# Redesigning a nanobody against rhodanese, one swap at a time

The target is rhodanese from Bacteria; the sequence may be one domain of the full protein.

Target, rhodanese: MEILTSKQMVALAKQDIQEVDVNKANEMIKDSKTLIVDVREPGEFAEGHIAGAVNVPRGVLEFKLDPENSKELEHLQKKDLPMLVYCRSGSRSALAVQSIQKLGYSLAVSMIGGMEQWSKDGLPATCK

Starting nanobody: EVQLVESGGGLVQAGGSLRLSCVASGITSSNYNMAWYRQPPGNERDWVATIIVDLEFYADSVKGRFTVSRDNAKNTLYLQMNSLEPEDTATYYCWDARRRIWGQGTLVTVSS

In silico complex, binder last:
Amino acid sequence: MEILTSKQMVALAKQDIQEVDVNKANEMIKDSKTLIVDVREPGEFAEGHIAGAVNVPRGVLEFKLDPENSKELEHLQKKDLPMLVYCRSGSRSALAVQSIQKLGYSLAVSMIGGMEQWSKDGLPATCK
Amino acid sequence: EVQLVESGGGLVQAGGSLRLSCVASGITSSNYNMAWYRQPPGNERDWVATIIVDLEFYADSVKGRFTVSRDNAKNTLYLQMNSLEPEDTATYYCWDARRRIWGQGTLVTVSS
Repeated sequence: MEILTSKQMVALAKQDIQEVDVNKANEMIKDSKTLIVDVREPGEFAEGHIAGAVNVPRGVLEFKLDPENSKELEHLQKKDLPMLVYCRSGSRSALAVQSIQKLGYSLAVSMIGGMEQWSKDGLPATCK
Repeated sequence: EVQLVESGGGLVQAGGSLRLSCVASGITSSNYNMAWYRQPPGNERDWVATIIVDLEFYADSVKGRFTVSRDNAKNTLYLQMNSLEPEDTATYYCWDARRRIWGQGTLVTVSS
């Protein structure tokens, strides 16, 4: 079995998924049916996030999005809706999208540059 | 009345190509999730492809062979189907996810 670095794991994940830059992500979320998932830790989320995002930390994501395991987040378990998945810089979200595609979330995409690029470009954020 | 009307289906030999069209009446947004599904005879509808803005998503069984696109000026969604196989035989449906409406379908038959 080949041993990979985390950088190599992210690079392979990016080959298996679709990614969007922050401008395309902003276009997607104009449709109120677009699901928005922040896979950062709760402290990061509390300091600022995309309006309408639900915080589902990377470490529990697959369990919260599996209807066989949990019904807590039924509103995110809509596999026919587009899903924007983001983290701080795009690495955690790339791994997250690769993982949840196996759960049937075929319309999930990872945001390039994450919340860092979103904020750098002056796009709106909320703490509520 | 808002309707989706598919066309372009027919009989084609394996390896051939077809282009399906889905014309939408009324106002459509380029930001809306539009999709193609197919229902093989005696089976459930299966997802084929989705277009969101300009992002294209495909079922594994059609990747590399099918291309979804749309022309907003004509309110038309397209499915270009190349390298058709007999397993692609199905009634193909257009789906508007926001309005949650289906078209009436267009039959594609792929013969050996």

The structures and binding outcomes described here were all estimated computationally from predicted interfaces, and none has been measured. Residue numbers run sequentially along each chain.

## D54→S

The first design replaced the aspartate at position 54, in the nanobody's CDR2, with serine. It was expected to be a weaker binder, so the starting design remained the incumbent. D54 had formed a salt bridge with the target's K24, a helix residue. Serine is smaller and carries no charge, so it cannot replace that attraction, which probably accounts for the loss. The variant's own placement was too uncertain to say what S54 touched instead.

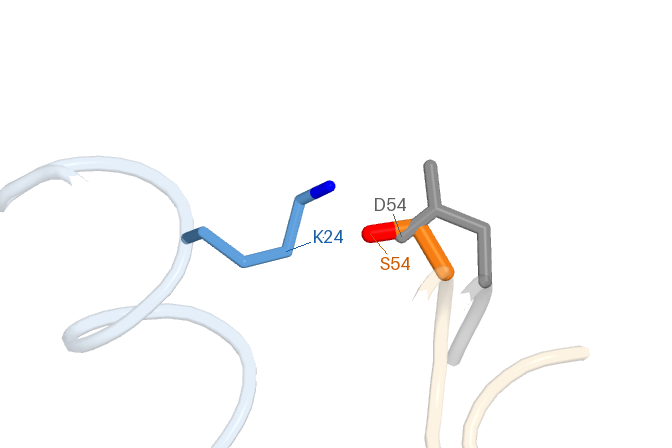
D54→S beside target residue K24, with the variant laid onto the earlier design's pose; the old side chain is gray, the new one orange and the target's residues blue. Only one of the repeated predictions is pictured each time, with dashes for its possible hydrogen bonds; the text goes by what most predictions agree on, which may be fewer bonds.

## N31→S, D54→A, L55→F and E56→G

Four swaps were made together: N31→S in CDR1, and D54→A, L55→F and E56→G in CDR2. Predicted affinity decreased, and none of the four was kept. In the incumbent, N31 had no steady contact with the target, but the other three all did. D54 paired with K24, L55 rested against V20, and the backbone of E56 hydrogen-bonded to Q18. Alanine at 54 removes the charge that faced K24, which may have contributed. Because the swaps came as a set, the loss cannot be assigned to any one of them.

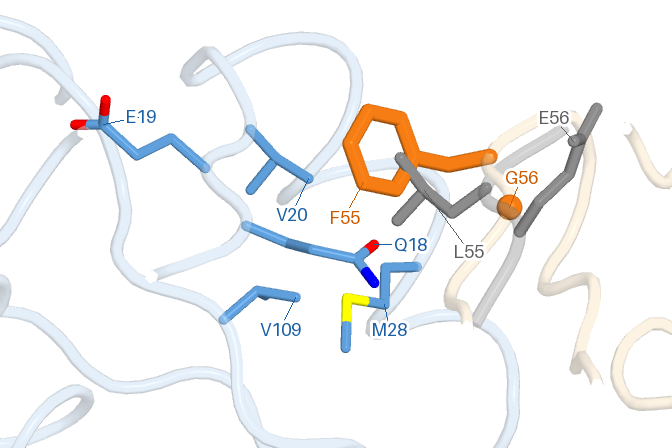
L55→F and E56→G, shown with target residues Q18, E19, V20, M28 and V109.

## I52→P

Here the isoleucine at position 52 of CDR2 became proline. The swap was predicted to be deleterious, and I52 stayed. That isoleucine had made a greasy contact with P82, in a loop of the target. Proline is also nonpolar, but it is smaller and stiffens the chain where it sits, so it may have filled the space less well or disturbed the loop. The model gave no dependable position for P52, so this remains an inference.

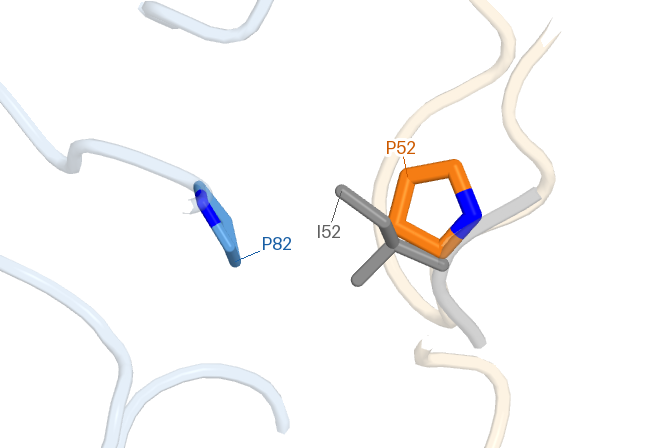
I52→P beside target residue P82, with the variant laid onto the earlier design's pose.

## I52→L

The same position was then changed to leucine. This design, too, was expected to show reduced affinity, and the incumbent was unchanged. Leucine has the same number of atoms as isoleucine and is similarly greasy, differing only in where its side chain branches. On paper it could have kept the contact with P82. The known contacts do not explain why it fared worse, and L52 could not be placed with confidence.

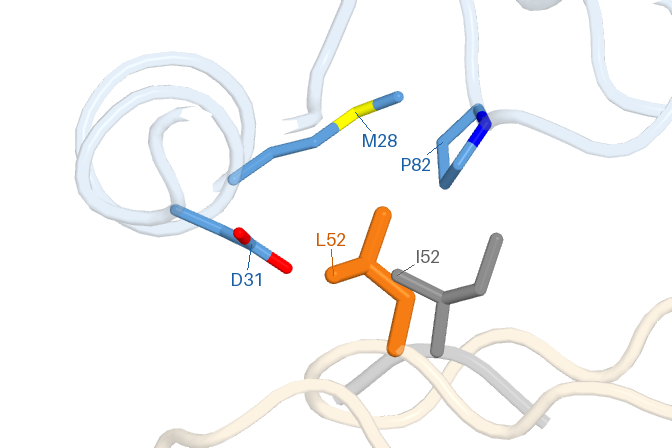
I52→L, shown with target residues M28, D31 and P82.

## R100→I

Attention moved to CDR3, where the arginine at position 100 was replaced by isoleucine. The result was a predicted loss, and R100 was retained. In the incumbent this arginine formed a salt bridge with D80, an acidic residue in a target loop. Isoleucine is uncharged and nonpolar, so it cannot pair with an aspartate. Losing that attraction is the likeliest reason for the decline, although the variant's interface was not reliably modelled.

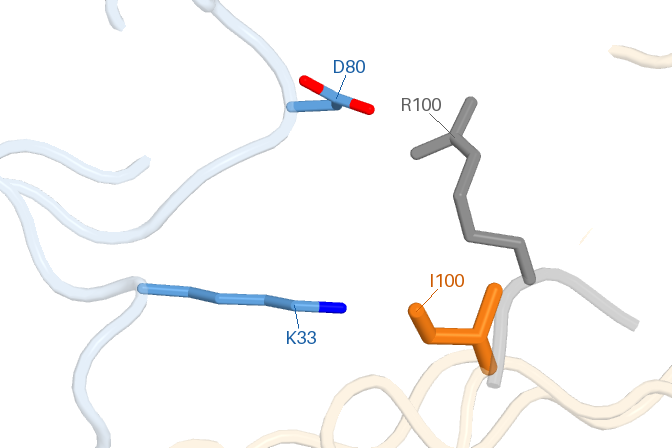
R100→I, shown with target residues K33 and D80.

## F57→Y

At the far end of CDR2, F57 was changed to tyrosine. Predicted affinity decreased, and phenylalanine stayed in place. F57 had lain against Q18, L107 and V109, a largely greasy patch of the target. Tyrosine keeps the aromatic ring and adds a polar hydroxyl group. That is a small change, and the contacts alone do not show why it should have cost affinity here.

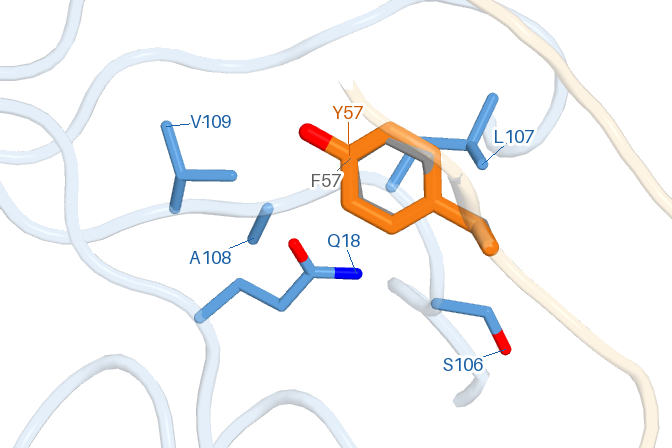
F57→Y, laid onto the earlier design's pose, with target residues Q18, S106, L107, A108 and V109.

## F57→T

The next design put threonine at the same position. It was expected to be a weaker binder than the incumbent, which again went forward unchanged. Threonine is much smaller than phenylalanine, has no aromatic ring and is partly polar. It therefore offers far less surface to L107 and V109, and that lost bulk probably mattered. No trustworthy arrangement was predicted for T57 itself.

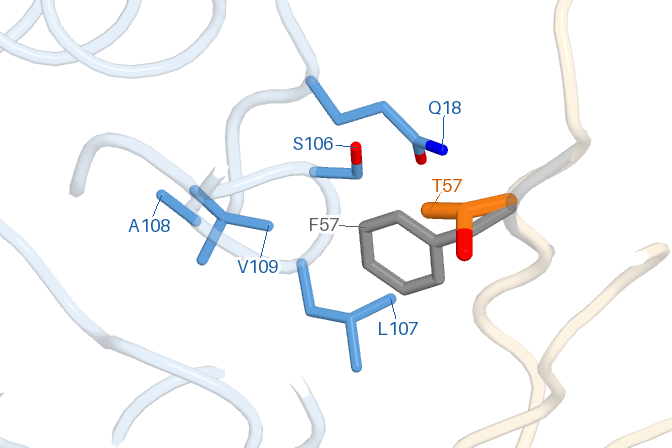
F57→T, laid onto the earlier design's pose, with target residues Q18, S106, L107, A108 and V109.

## I52→H

Position 52 was changed once more, this time from isoleucine to histidine. The swap was predicted to be beneficial, and H52 was carried forward in a new incumbent. Where I52 had touched only P82, H52 lay against M28, D31 and P82. Its side chain also hydrogen-bonded to the backbone of M28 and to T34. Elsewhere, the nanobody's Y32 now rested on D31. Histidine combines a flat ring with polar nitrogens, so it can pack and hydrogen-bond at once, which plausibly suits this mixed patch better than a purely greasy side chain.

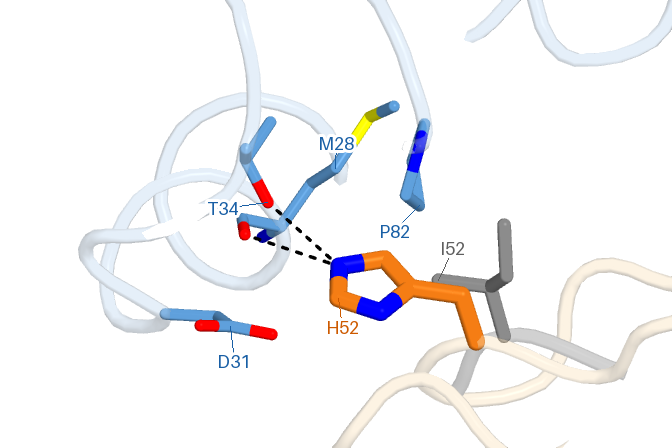
I52→H, shown with target residues M28, D31, T34 and P82.

## N33→M

With H52 in place, the asparagine at position 33 of CDR1 was swapped for methionine. This brought a large predicted loss, and N33 was kept. In the incumbent, the N33 side chain hydrogen-bonded to the backbone of D80 while also touching P82. Methionine is longer and greasier, and its side chain is a poor substitute in a hydrogen bond. Giving up that polar contact may explain the drop, but the model did not settle on where M33 would lie.

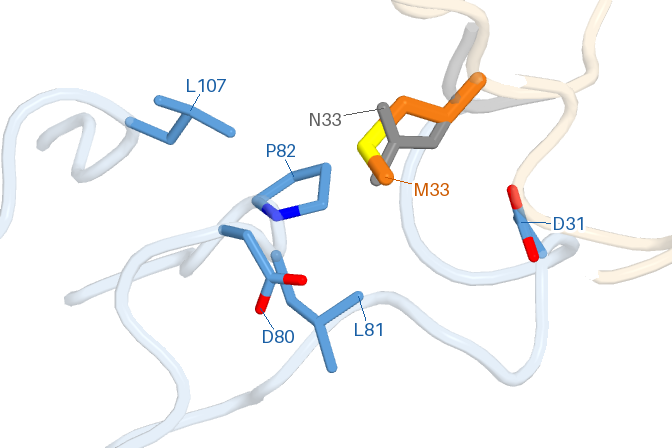
N33→M, shown with target residues D31, D80, L81, P82 and L107.

## T50→Q, H52→K, F57→Y and A97→W

This design combined three CDR2 swaps, T50→Q, H52→K and F57→Y, with A97→W in CDR3. It was expected to bind far more weakly, and all four were dropped. T50 had rested on L107, H52 had its contacts with M28, D31, P82 and T34, and F57 covered Q18, L107 and V109. A97 had only grazed K33. Lysine has no ring, so it could not reproduce histidine's combination of packing and hydrogen bonding, one possible source of the loss. With four changes at once, their separate effects cannot be told apart.

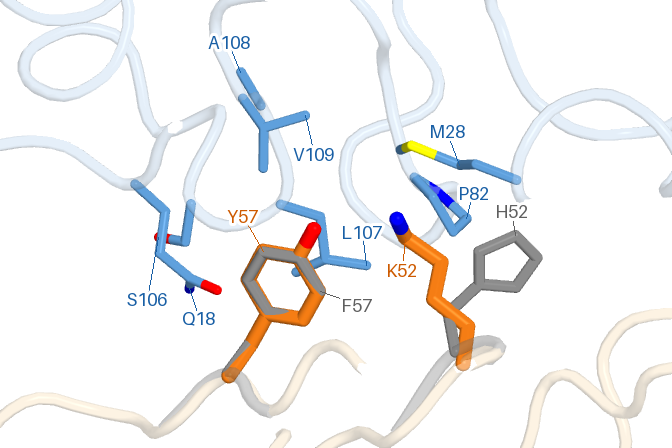
H52→K and F57→Y, laid onto the earlier design's pose, with target residues Q18, M28, P82, S106, L107, A108 and V109.

## D54→N

Position 54 was revisited with asparagine in place of aspartate. Predicted affinity fell sharply, and D54 stayed. In the incumbent, D54 both touched K24 and formed a salt bridge with it. Asparagine is nearly the same size as aspartate and still polar, but it is neutral. The comparison therefore points to the negative charge itself, rather than side-chain size, as what K24 favors, though the variant was not confidently posed.

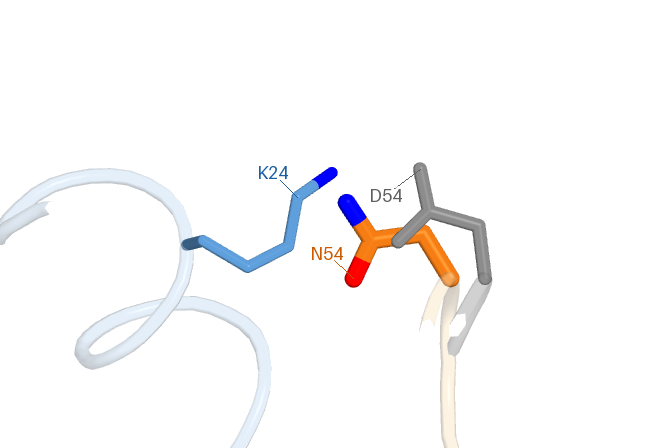
D54→N beside target residue K24, with the variant laid onto the earlier design's pose.

## T50→E

A single swap then turned T50, in CDR2, into glutamate. The change was predicted to be strongly deleterious, and the incumbent kept its threonine. T50 is a small residue that rested on the target's L107. Glutamate is longer and negatively charged, and a charge gains little from being pressed against a greasy leucine. That mismatch is a reasonable explanation, although E50 had no reliable predicted position.

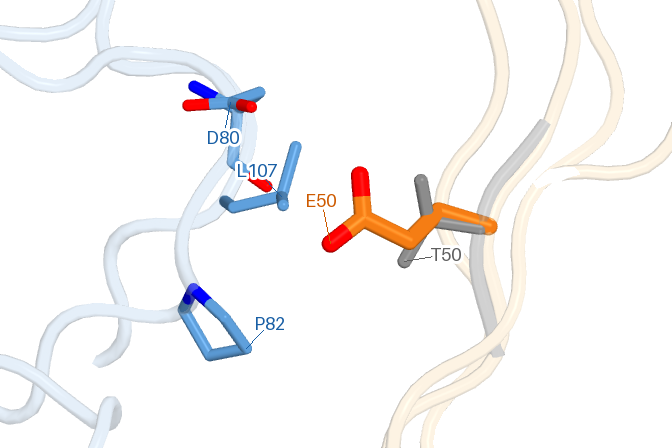
T50→E, laid onto the earlier design's pose, with target residues D80, P82 and L107.

## N33→V, V53→F, L55→Y and F57→K

Four positions changed together: N33→V in CDR1, and V53→F, L55→Y and F57→K in CDR2. The design was expected to have greatly reduced affinity, and none of the swaps was adopted. Before the change, N33 hydrogen-bonded to the backbone of D80 and touched P82, V53 lay against E27, L55 against V20, and F57 against Q18, L107 and V109. Lysine at 57 would put a positive charge where an aromatic ring had met greasy residues, which may have hurt. The set does not reveal how much each swap contributed.

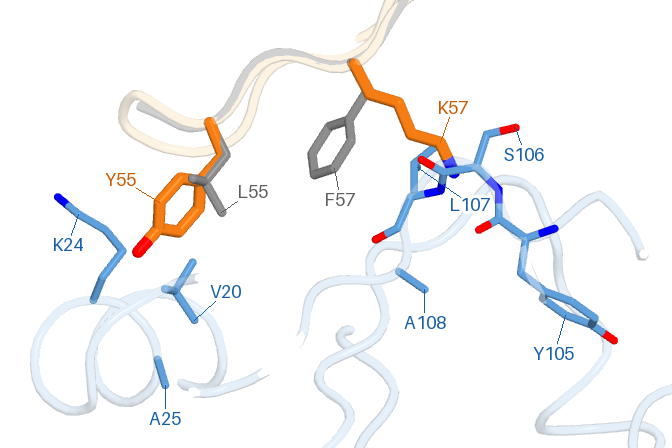
L55→Y and F57→K, laid onto the earlier design's pose, with target residues V20, K24, A25, Y105, S106, L107 and A108.

## T50→D

T50 was changed again, now to aspartate. This was another large predicted loss, and threonine remained. Aspartate is shorter than glutamate and close to threonine in size, yet it carries the same negative charge as glutamate. Since both acids fared badly, charge beside L107 looks like a more probable problem than length alone. The model gave no firm contacts for D50.

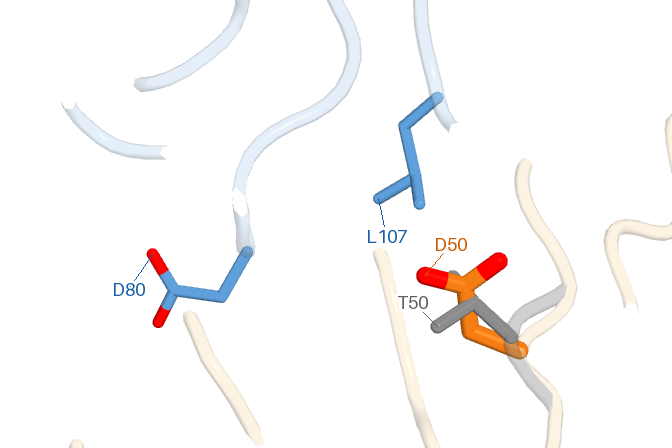
T50→D, laid onto the earlier design's pose, with target residues D80 and L107.

## N33→M, F57→Y, R98→Q and R100→E

This design joined N33→M in CDR1 and F57→Y in CDR2 with R98→Q and R100→E in CDR3. It was expected to be a stronger binder, and all four swaps entered the new incumbent. By this stage R100 sat near K33, a like charge, and R98 only brushed K33. E100 instead formed a salt bridge with K33, while Q98 made no steady contact. M33 lay against L81 and P82, and its backbone hydrogen-bonded to D31. Y57 kept L107 and V109 but not Q18.

The surroundings shifted as well. H52 exchanged its hydrogen bond to the M28 backbone for one to D31, and V53 now touched K24 and M28. Replacing a like-charge encounter with an attraction is a plausible part of the gain, but the four swaps were not separated.

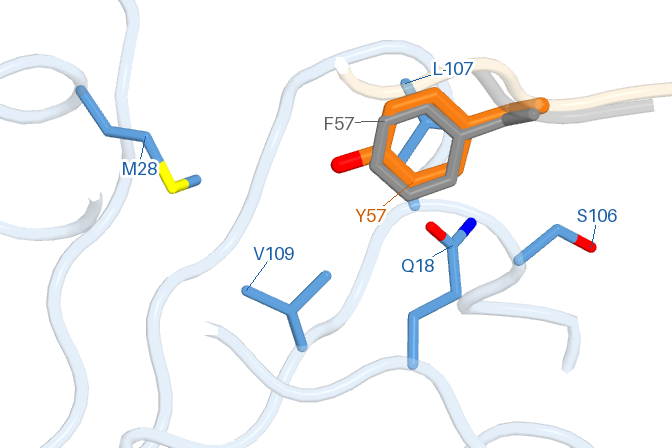
F57→Y, shown with target residues Q18, M28, S106, L107 and V109.

## H52→I

On this new background, H52 was returned to isoleucine. The swap was predicted to cause a large loss of affinity, and histidine was kept. H52 had been lying against M28, D31 and P82 and hydrogen-bonding to D31. Isoleucine can supply greasy contact but no side-chain hydrogen bond, so losing the polar half of histidine's role probably weakened the design. Its actual pose was unresolved.

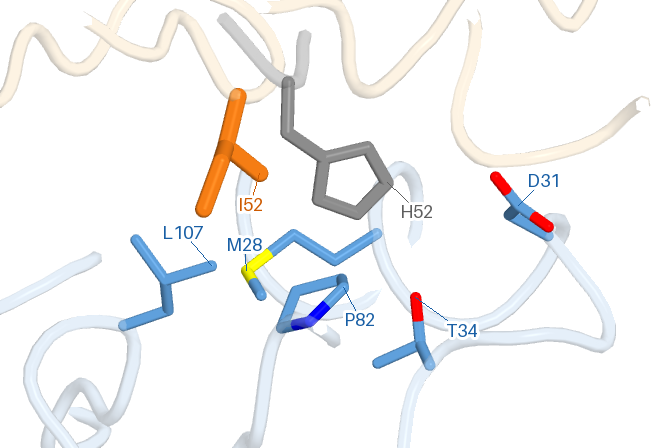
H52→I, shown with target residues M28, D31, T34, P82 and L107.

## Y57→L

The tyrosine now at position 57 was replaced by leucine. Predicted affinity decreased markedly, so Y57 remained. Tyrosine had rested on L107 and V109. Leucine is greasy too, but it is smaller and has no aromatic ring. The result suggests that greasiness alone is not enough here and that the broad ring matters, with the caveat that L57 was not placed with any certainty.

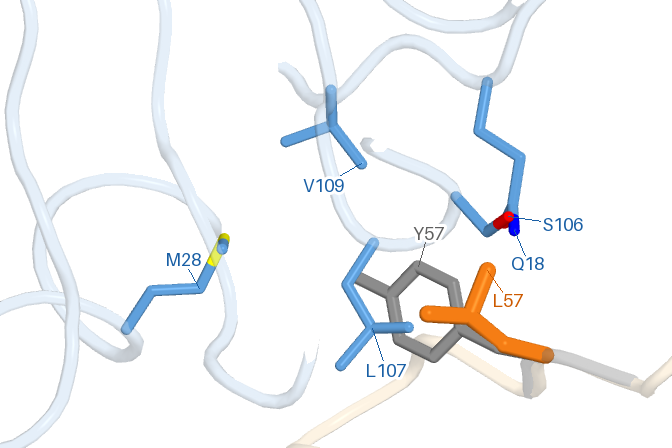
Y57→L, laid onto the earlier design's pose, with target residues Q18, M28, S106, L107 and V109.

## H52→F

Phenylalanine was next at position 52. It was expected to make a far weaker binder, and H52 again held its place. Phenylalanine keeps an aromatic ring but lacks histidine's polar nitrogens, so it cannot maintain the hydrogen bond to D31. That loss is the simplest explanation, and it agrees with the outcome for isoleucine. The contacts of F52 itself could not be read with confidence.

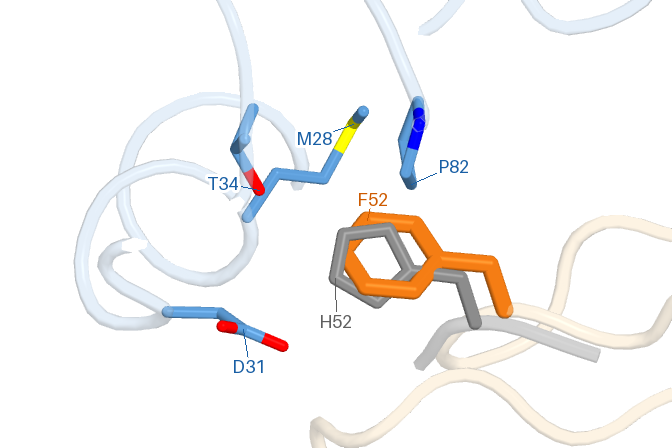
H52→F, shown with target residues M28, D31, T34 and P82.

## A97→I

In CDR3, A97 was changed to isoleucine. The swap was predicted to enhance affinity, and I97 joined the incumbent. A97 had only grazed K33; the larger I97 made light contact with K33, D80 and L81. M33 shifted too, gaining contact with K33 but losing its touch on L81 and its backbone hydrogen bond to D31. Extra nonpolar surface from I97 may have helped, but with contacts both won and lost, the interface does not fully explain the improvement.

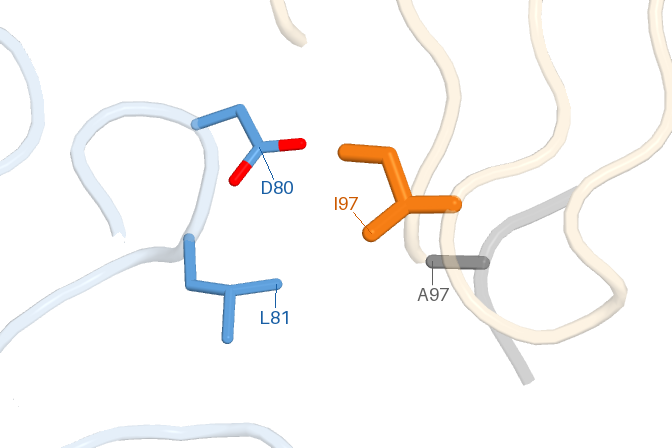
A97→I, shown with target residues D80 and L81.

## The final design

The best design overall was the one completed by A97→I. It carries N33→M, H52 in place of I52, F57→Y, A97→I, R98→Q and R100→E, and is expected to be a much stronger binder than the starting nanobody. Its predicted interface is held with moderate confidence.

Final nanobody: EVQLVESGGGLVQAGGSLRLSCVASGITSSNYMMAWYRQPPGNERDWVATIHVDLEYYADSVKGRFTVSRDNAKNTLYLQMNSLEPEDTATYYCWDIQREIWGQGTLVTVSS

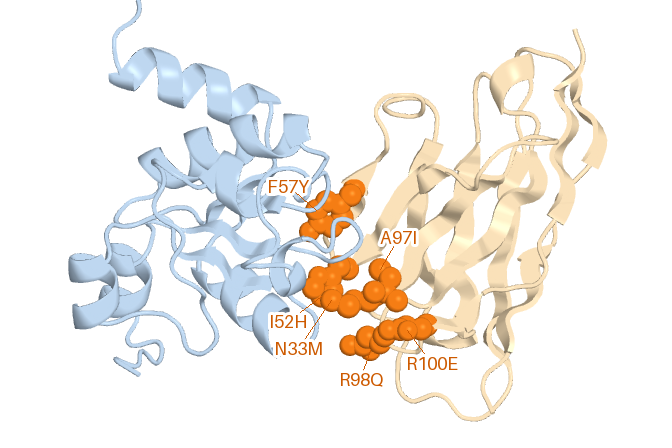
The whole final complex, with the target in pale blue, the binder in pale orange and the side chains that differ from the start as orange spheres.

## What this target wants from a binder

The predictions favor a nanobody whose CDR2 carries most of the interface. At position 52 they favor histidine, which can touch M28 and P82 while hydrogen-bonding to D31. Isoleucine and phenylalanine each fell well short of it, and lysine failed as part of a set. Position 54 needs a negative charge facing K24: serine and asparagine both lost ground alone, and alanine did so in company.

Position 57 calls for a broad aromatic ring against L107 and V109. Threonine and leucine fared worse, as did a set containing lysine. The choice between phenylalanine and tyrosine is less settled, because tyrosine lost when tried alone on the starting design but was part of a later winning set. Position 50 is best left as a small, uncharged threonine beside L107. Both acids were strongly disfavored, and glutamine appeared only in a losing set.

Around these, L55 rests on V20 and M28, the backbone of E56 hydrogen-bonds to Q18, and the framework residue W47 covers S106 and L107. Changes at 55 and 56 were tried only in losing sets, so the case for keeping them is suggestive, and W47 was never tested.

In CDR3, the best design places a negative charge at 100 to pair with K33, though that swap was never isolated. The earlier loss with isoleucine at 100 also fits a need for charge there, but the favorable sign seems to depend on how the loop sits. A greasy isoleucine at 97 was favored on its own. Methionine at 33 depends on context: it was strongly disfavored alone and accepted only alongside other changes.

What to avoid is neutralizing the partner of K24, pressing an acid against L107, or giving up the ring at 57 or the polar ring at 52.